The target is a bacterial carboxymuconolactone decarboxylase-like domain-containing protein.

Target sequence: MTTRTDVQRPVTVGEPTPILERITIMLKARMKNLVMLMPEIIQPIHALLGAAKKSGVPARTLELVHLRVSQINGCGFCVDVGARDLKKAGETDERMFAVAAWRETPYFTDAERAALALAEAATRLSDRADPVPDDVWEEAARHYDERALAGLILHIALVNCFNRFNVTTRQIAGSMKLEARADGR

Starting binder sequence: SNNVAPSDVRWMLPILNQGFADFVEDVASGEKSREALIIQGKRALAVARYVLKPAKLTGDPEFDKDIPSVQRMIAVISKFLRDNGQKVSDD

Folding the sequences together gives this model.
């Protein structure tokens, strides 16, 4: 009799537990969210986010940058929040799905592409010795004045900060339905 | 008011929901000291109050639906704190 093919490892030795229960157990945060433990960080964070929003960078661009940076850093919580916020702002499926591969799609303006390129380079600081090369910088400077560039850089840094908070502690994105059922209390 | 829009606090909603659930569970379990629960409750209250800073109905139907739930969380946490000798403002 064939095993259920949707069970990727139906014959994995030592795994009598259903895959659903194993997934739920694996989806647990290491600790409470930093915001719940240190609510005093909320006001300063909000003030910094506000400064970036007033810099002249379009809000949509900041939201696209949030999503892209969070994808690079693997922050599921941040990706889920960012994608939902873009959807509520009326962002198209095509642009949302393509932001991870924006270079090979026609869906983004030159200014958006410049911001995404800067955001990727500034996130990947450890990847190479000159992590934000002149061509990336000069293209961003063609589209954003000095105050807007400062705001864009601030926003990139803040998103990276939130990604570090959430990834380090394994904060879980979205619906907790599986976790709640496994929690069975 | 202080320029907090619904979009500024929406990311906090799932965090607050989990934090409140944790608080209720921790109170019920009796595993933590009263002092630890008071500290936890004060922190949860601060988060919940910040989420309500957009104030009144905002015209964002998704956010406006959450307002009564967050208000109930504040009421539950505030009652716990007052029952344990803490002064809790009406804010």
């Amino acid at each position: 009799m064939t095993t259920r093919t949707d069970v990727q490892r139906p014959v994995t030795v030592g795994e009598p537990t259903p895959i659903l229960e194993r997934i739920t157990i694996m989806l647990k945060a290491r600790m409470k969210n930093l915001v719940m433990l240190m609510p005093e960080i909320i006001q300063p964070i909000h003030a910094l986010l506000g400064a970036a929003k007033k810099s002249g960078v379009p809000a949509r661009t900041l939201e696209l940058v949030h999503l892209r940076v969070s994808q690079i850093n693997g922050c599921g919580f941040c990706v889920d929040v960012g994608a939902r916020d873009l959807k509520k702002a009326g962002e198209t499926d095509e642009r949302m799905f393509a932001v991870a591969a924006w270079r090979e799609t026609p869906y983004f303006t030159d200014a958006e592409r410049a911001a995404l390129a800067l955001a990727e380079a500034a996130t990947r600081l450890s990847d190479r010795a000159d992590p934000v090369p002149d061509d990336v910088w000069e293209e961003a400077a063609r589209h954003y004045d000095e105050r807007a560039l400062a705001g864009l850089i601030l926003h990139i840094a803040l998103v990276n900060c939130f990604n570090r908070f959430n990834v380090t502690t394994r904060q879980i994105a979205g619906s907790m339905k599986l976790e709640a059922r496994a929690d069975g209390r | 008011s202080n320029n907090v829009a619904p979009s500024d606090v929406r990311w906090m909603l799932p965090i607050l929901n989990q934090g409140f659930a944790d608080f209720v569970e921790d109170v019920a379990s009796g595993e933590k000291s009263r002092e630890a629960l008071i500290i936890q409750g004060k922190r949860a209250l601060a988060v919940a109050r910040y989420v309500l800073k957009p104030a009144k109905l905002t015209g964002d139907p998704e956010f406006d639906k959450d307002i009564p739930s967050v208000q109930r969380m504040i009421a539950v946490i505030s009652k716990f704190l007052r029952d344990n000798g803490q002064k809790v403002s009406d804010d």

All structures and binding effects here are computed, and none has been tested experimentally.

## Positions 25 and 44

What does changing the binder's glutamate 25 to glutamine and alanine 44 to serine do to the predicted strength of the complex? Nothing notable. Position 25, in helix 1, makes no stable contact either way, and position 44, in helix 2, only grazes the target's Met36 before and after. The starting design remains our template.

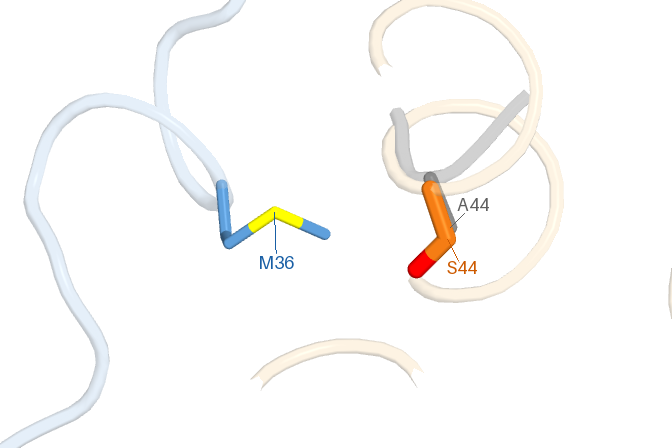
Alanine 44 to serine beside the target's Met36, with the old side chain gray, the new one orange and the target residue blue. The close-ups each come from a single predicted structure, whose polar contacts are dashed; a bond that most other predictions lack is treated as absent in the text.

## Positions 35, 58 and 83

What is the net effect of changing glutamate 35 to lysine, threonine 58 to serine and aspartate 83 to alanine? Essentially none on predicted binding. These sites in helices 2 and 3 do not engage the target. Elsewhere, the binder's Arg10 gains a salt bridge to the target's Asp85, without evident benefit.

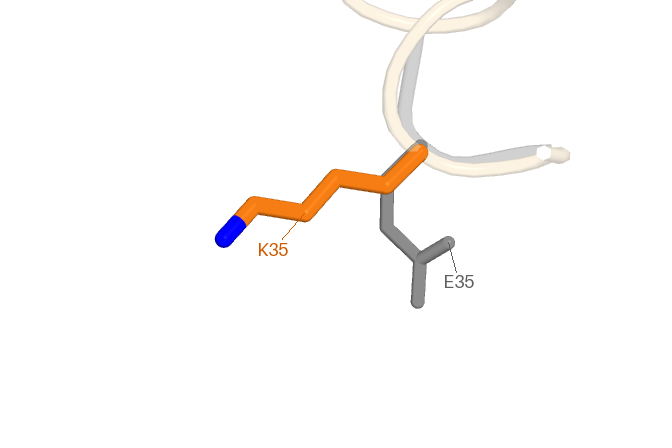
Glutamate 35 to lysine, with no target residue near enough to show.

## Positions 10, 16 and 46

Is it harmful to change arginine 10 to asparagine, leucine 16 to glutamate and alanine 46 to arginine? Yes, predicted binding falls sharply. In the template, Arg10 lies against the target's Lys88, Leu16 brushes its Met36 and Ala46 rests on its Pro39. The mutant cannot be placed reliably, so we can only suspect that new charges beside nonpolar residues are costly.

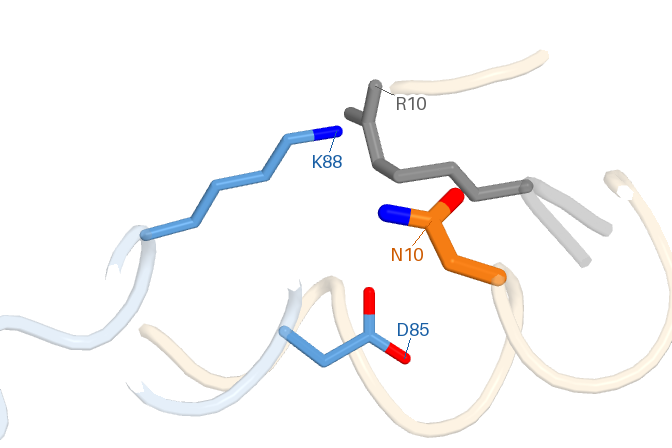
Arginine 10 to asparagine, with the target's Asp85 and Lys88.

## Positions 3, 40 and 47

Asparagine 3 to threonine, glutamine 40 to arginine and valine 47 to isoleucine: gain, loss or wash? A large predicted loss. The template's Val47 nestles against the target's Val35, Met36 and Ile42, while Asn3 and Gln40 skim the target's His46 and Lys32, respectively. Isoleucine might crowd that hydrophobic patch and arginine might repel the lysine, but no dependable bound structure emerges to support either idea.

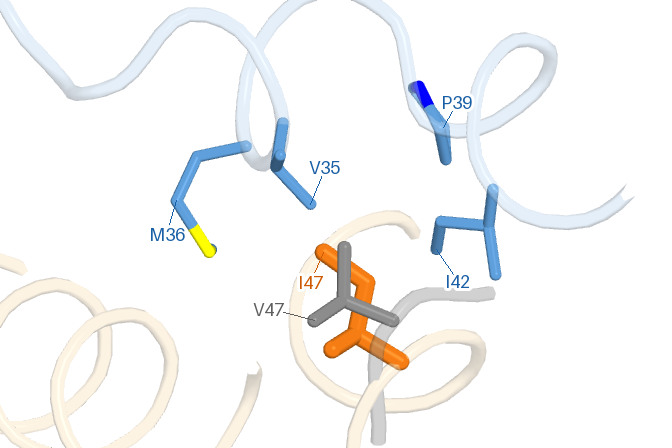
Valine 47 to isoleucine, with the target's Val35, Met36, Pro39 and Ile42.

## Positions 21, 29 and 83

How does the complex respond to alanine 21 to lysine, serine 29 to alanine and aspartate 83 to alanine? Its modeled strength hardly changes. Lys21, in helix 1, just reaches the target's Glu179 without forming a salt bridge, and the other two sites stay out of contact.

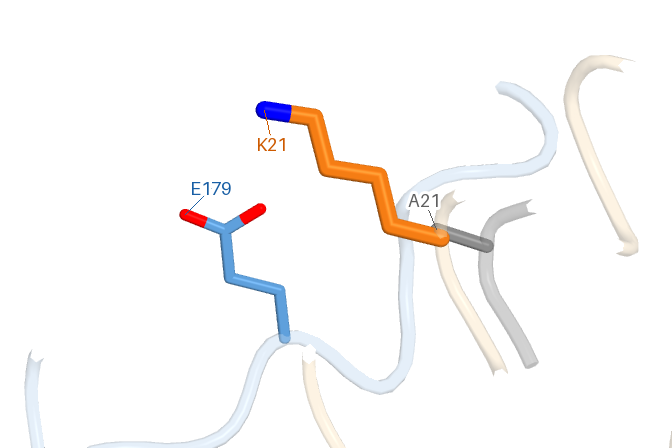
Alanine 21 to lysine, near the target's Glu179.

## Positions 11 and 15

What is the net result of changing tryptophan 11 to valine and isoleucine 15 to phenylalanine? A large loss in predicted binding. In the template's helix 1, Trp11 meets the target's Val35, and Ile15 fits among its Asn33, Val35, Met36 and Phe77.

In the mutant, the binder shifts. Val11 meets the target's Leu49 instead, and Phe15 trades the target's Met36 and Phe77 for its Phe162, adding a backbone hydrogen bond to its Asn33. The binder's Asp8 and Arg43 lose their hydrogen bonds to the target. Both replacements are hydrophobic, so shape seems to matter too.

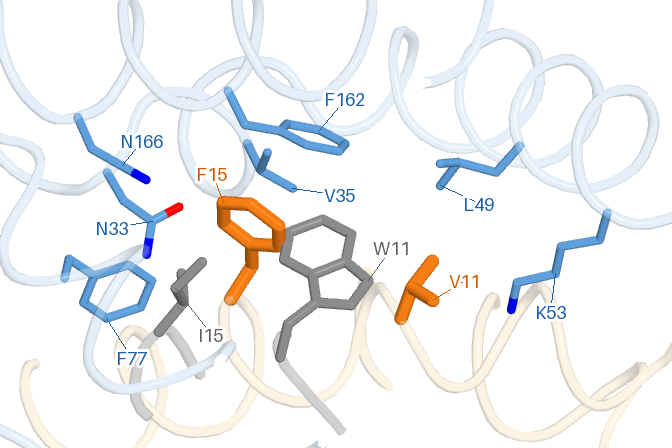
Isoleucine 15 to phenylalanine and tryptophan 11 to valine, with target residues including Asn33, Val35, Leu49, Phe77 and Phe162.

## Positions 4 and 19

Does changing valine 4 to tyrosine and glycine 19 to tyrosine hurt? Yes, predicted binding is far weaker. Loop position 4 keeps touching the target's His46. In helix 1, Gly19 only grazes the target's Met36, whereas Tyr19 presses on it and on the target's Lys32. The added bulk may explain why the binder shifts: its Trp11 gains hydrophobic contacts, but Asp8 and Arg43 again lose their hydrogen bonds.

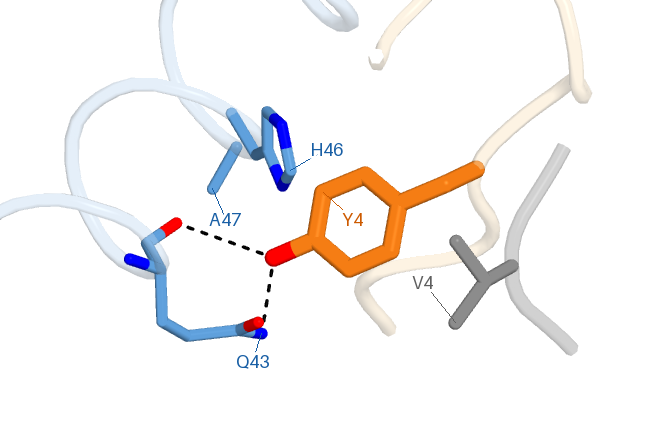
Valine 4 to tyrosine, with the old binder overlaid on the new pose beside the target's Gln43, His46 and Ala47.

## Positions 15 and 44

Do we gain, lose or break even with isoleucine 15 to aspartate and alanine 44 to tryptophan? The prediction is a heavy loss. No trustworthy binding arrangement emerges. Aspartate plausibly puts a charge into the largely hydrophobic site Ile15 occupies, and tryptophan may be too big beside the target's Met36.

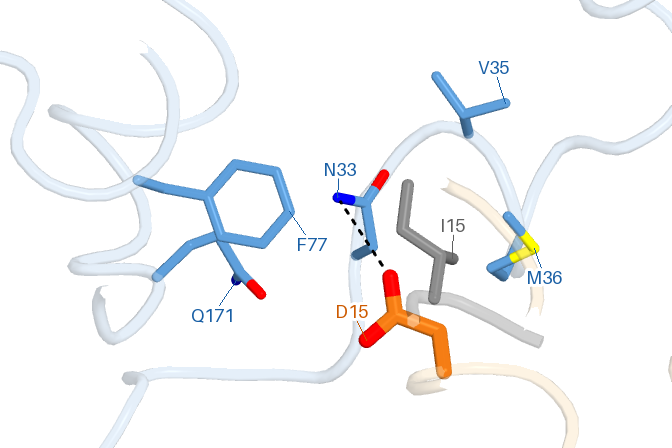
Isoleucine 15 to aspartate, with the target's Asn33, Val35, Met36, Phe77 and Gln171.

## Positions 40, 46 and 68

What do glutamine 40 to glutamate, alanine 46 to isoleucine and proline 68 to arginine do to the complex? They are predicted to strengthen it. In helix 2, Glu40 turns a glancing contact with the target's Lys32 into packing and a salt bridge. Ile46 keeps the contact with the target's Pro39 and offers more nonpolar surface. Position 68, in helix 3, stays off the interface, while the binder's Trp11 picks up the target's Ile45.

The charge pairing is a tempting explanation, consistent with the loss in the Arg40 mutant, but no replacement is tested alone. This mutant becomes the template.

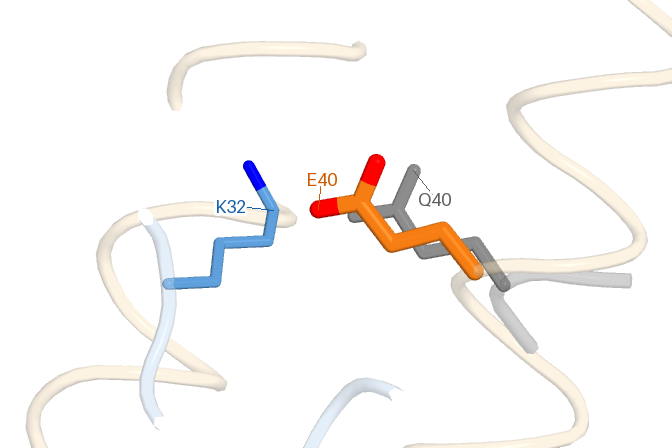
Glutamine 40 to glutamate, beside the target's Lys32.

## Positions 14, 47 and 50

On balance, what comes of proline 14 to arginine, valine 47 to leucine and tyrosine 50 to isoleucine? A steep drop in predicted binding. Pro14 rests on the target's Phe77, whereas Arg14 meets its Val81 and approaches its like-charged Arg84. Leu47 retains only the target's Met36 from valine's patch. Ile50 still touches the target's Ile42 but gives up tyrosine's packing and hydrogen bond with its His46. Any of these could contribute.

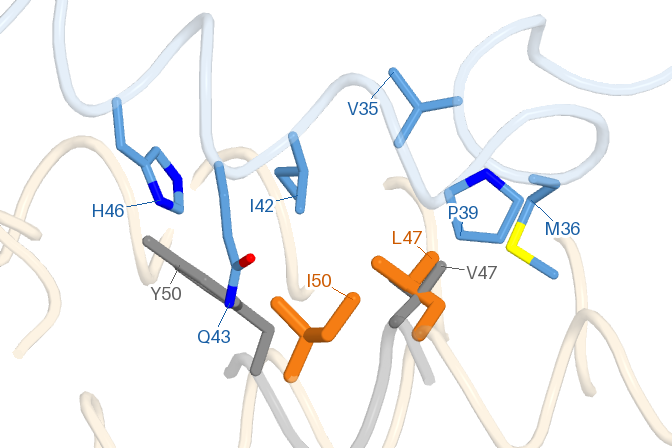
Valine 47 to leucine and tyrosine 50 to isoleucine, with target residues including Val35, Met36, Ile42 and His46.

## Positions 54 and 69

Is binding impaired by proline 54 to alanine and serine 69 to asparagine? No, it is predicted to improve. Neither site holds a contact with the target before or after, so direct contacts do not explain the result. Removing a proline may let helix 2 settle more comfortably. Elsewhere, the binder's Val47 gains the target's Pro39 and Glu62 gains its Lys88, although Met12 loses its Ile42. We carry both replacements into the template.

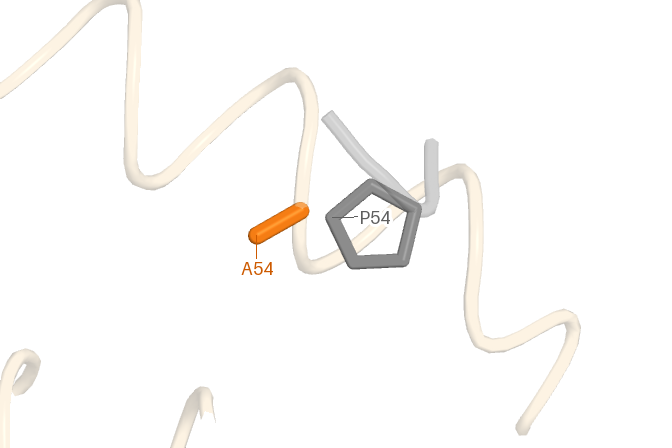
Proline 54 to alanine, with no target residue close enough to draw.

## Positions 43, 46 and 47

Arginine 43 to isoleucine, isoleucine 46 to valine and valine 47 to phenylalanine: gain, loss or wash? A large computed loss. Arg43 lies against the target's Leu37 and Pro39 and hydrogen-bonds to the Leu37 backbone. Isoleucine's side chain cannot make that bond and meets the target's Met36 instead. Val46 scarcely reaches the target's Pro39, and Phe47 loses it while keeping its other partners. Helix 2 seems to lose its hold around that proline.

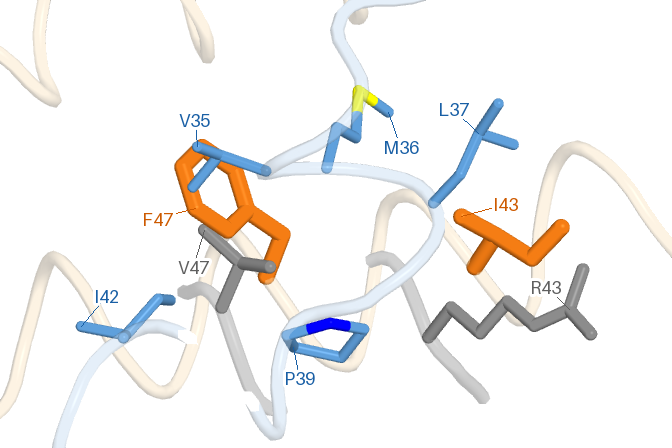
Valine 47 to phenylalanine and arginine 43 to isoleucine, with the target's Val35, Met36, Leu37, Pro39 and Ile42.

## Positions 20 and 41

What do phenylalanine 20 to tyrosine and glycine 41 to alanine do to the strength of the complex? Little, by prediction. These small additions to helices 1 and 2 sit at sites with no lasting target contact, and the template stands.

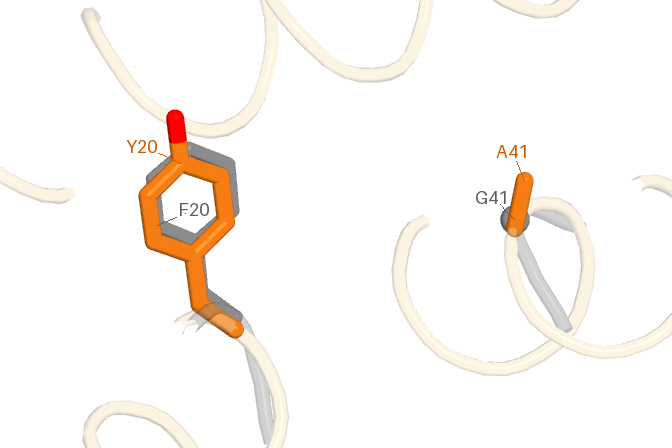
Phenylalanine 20 to tyrosine and glycine 41 to alanine, with no target residue in range.

## Positions 10 and 66

What is the net effect of arginine 10 to tryptophan and aspartate 66 to serine? A loss in predicted binding. Trp10 lies against the target's Arg84, Asp85 and Lys88 but cannot keep arginine's salt bridge to that aspartate. Position 66 makes no contact. Among other adjustments, the binder's Asp8 loses its salt bridge to the target's Lys53, while Asp60 gains one to its Lys88. Aromatic packing seems a poor substitute for charge pairing on this patch.

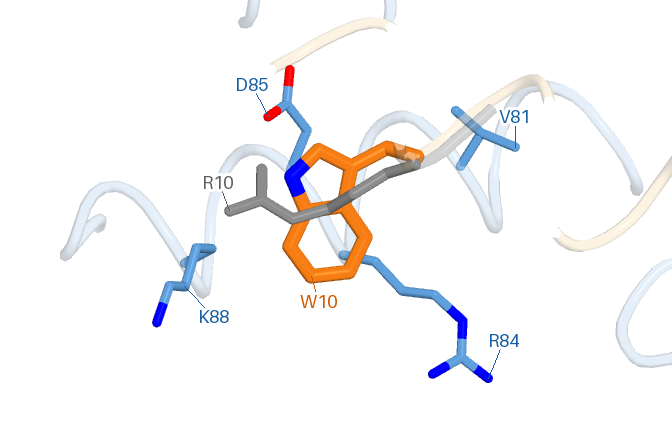
Arginine 10 to tryptophan, with the target's Val81, Arg84, Asp85 and Lys88.

## Positions 35, 39 and 78

Are glutamate 35 to aspartate, isoleucine 39 to leucine and serine 78 to lysine deleterious? No, together they are predicted to be neutral. Old and new side chains alike, in helices 2 and 3, lack stable contact with the target.

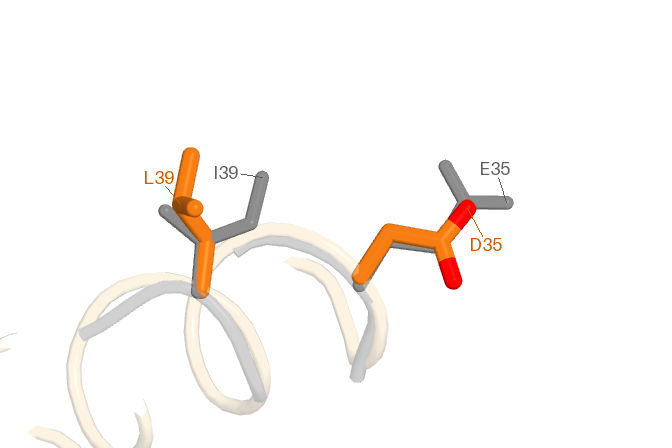
Glutamate 35 to aspartate and isoleucine 39 to leucine, with no target residue nearby.

## Positions 41, 57 and 64

Better, worse or level with glycine 41 to alanine, leucine 57 to glutamine and aspartate 64 to tyrosine? Predicted binding stays about level. The chemistry changes considerably, but these sites also remain outside the interface.

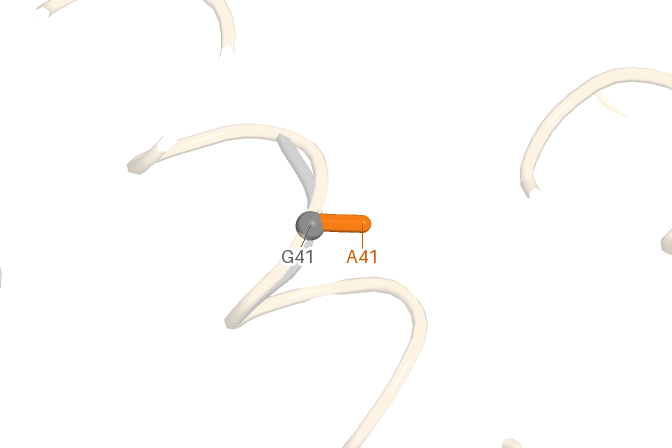
Glycine 41 to alanine, with no target residue near enough to appear.

## Positions 5 and 22

What do alanine 5 to glutamate and aspartate 22 to glutamate do to the complex? Nothing notable for its predicted strength. Loop position 5 still only brushes the target's Lys53. In helix 1, the longer Glu22 turns a faint contact with the target's Lys32 into a salt bridge, perhaps redundant because the binder's Asp26 and Glu40 already pair with that lysine. We keep the template.

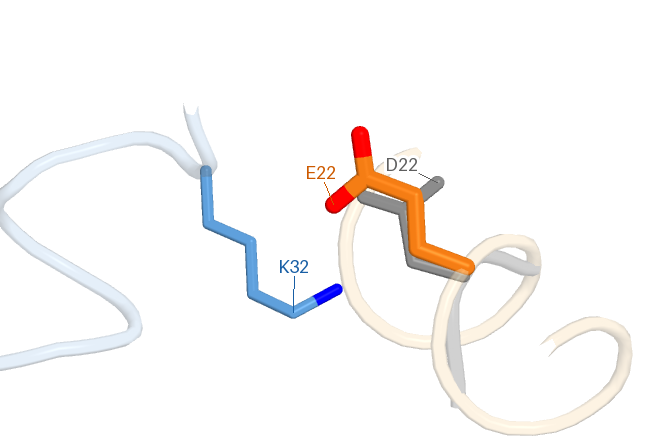
Aspartate 22 to glutamate, beside the target's Lys32.

## What this target wants

The best design is predicted to bind far better than the start. It carries glutamine 40 to glutamate, alanine 46 to isoleucine, proline 54 to alanine, proline 68 to arginine and serine 69 to asparagine.

Final sequence: SNNVAPSDVRWMLPILNQGFADFVEDVASGEKSREALIIEGKRALIVARYVLKAAKLTGDPEFDKDIRNVQRMIAVISKFLRDNGQKVSDD

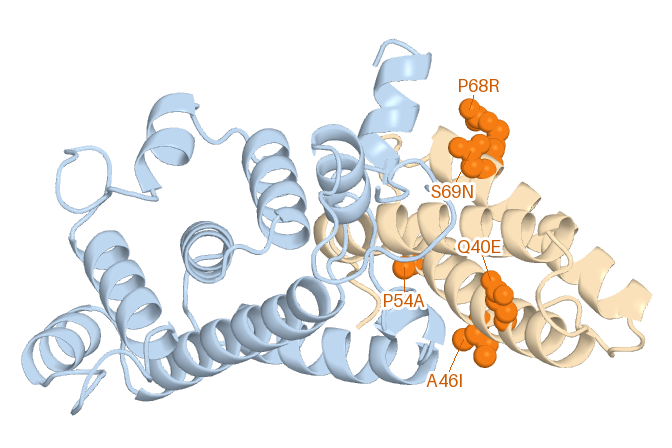
The final complex, with the target pale blue, the binder pale orange and side chains that differ from the start as orange spheres.

So what do the predictions favor? Since the replacements come in groups, each preference is an inference. At the center, they favor closely fitted hydrophobic side chains: Trp11, Pro14, Ile15 and Val47 over the target's Val35, Met36, Ile42, Ile45 and Phe77, with Ile46 on its Pro39.

Around that center, they favor matched polar partners. Arg43 hydrogen-bonds to the target's Leu37 backbone, and Asp8, Trp11 and Tyr50 to its His46. The acidic Asp26 and Glu40 pair with the target's Lys32, Asp8 with its Lys53 and Glu62 with its Lys88, while the basic Arg10 pairs with its Asp85. Away from the interface, most changes are neutral, though removing helical prolines may help.

The predictions argue against charges at binder positions 14, 15, 16 and 46, a positive charge at 40, large rings at 15, 19 and 44, anything bigger than valine at 47, and giving up the polar bonds of Arg10, Arg43 or Tyr50.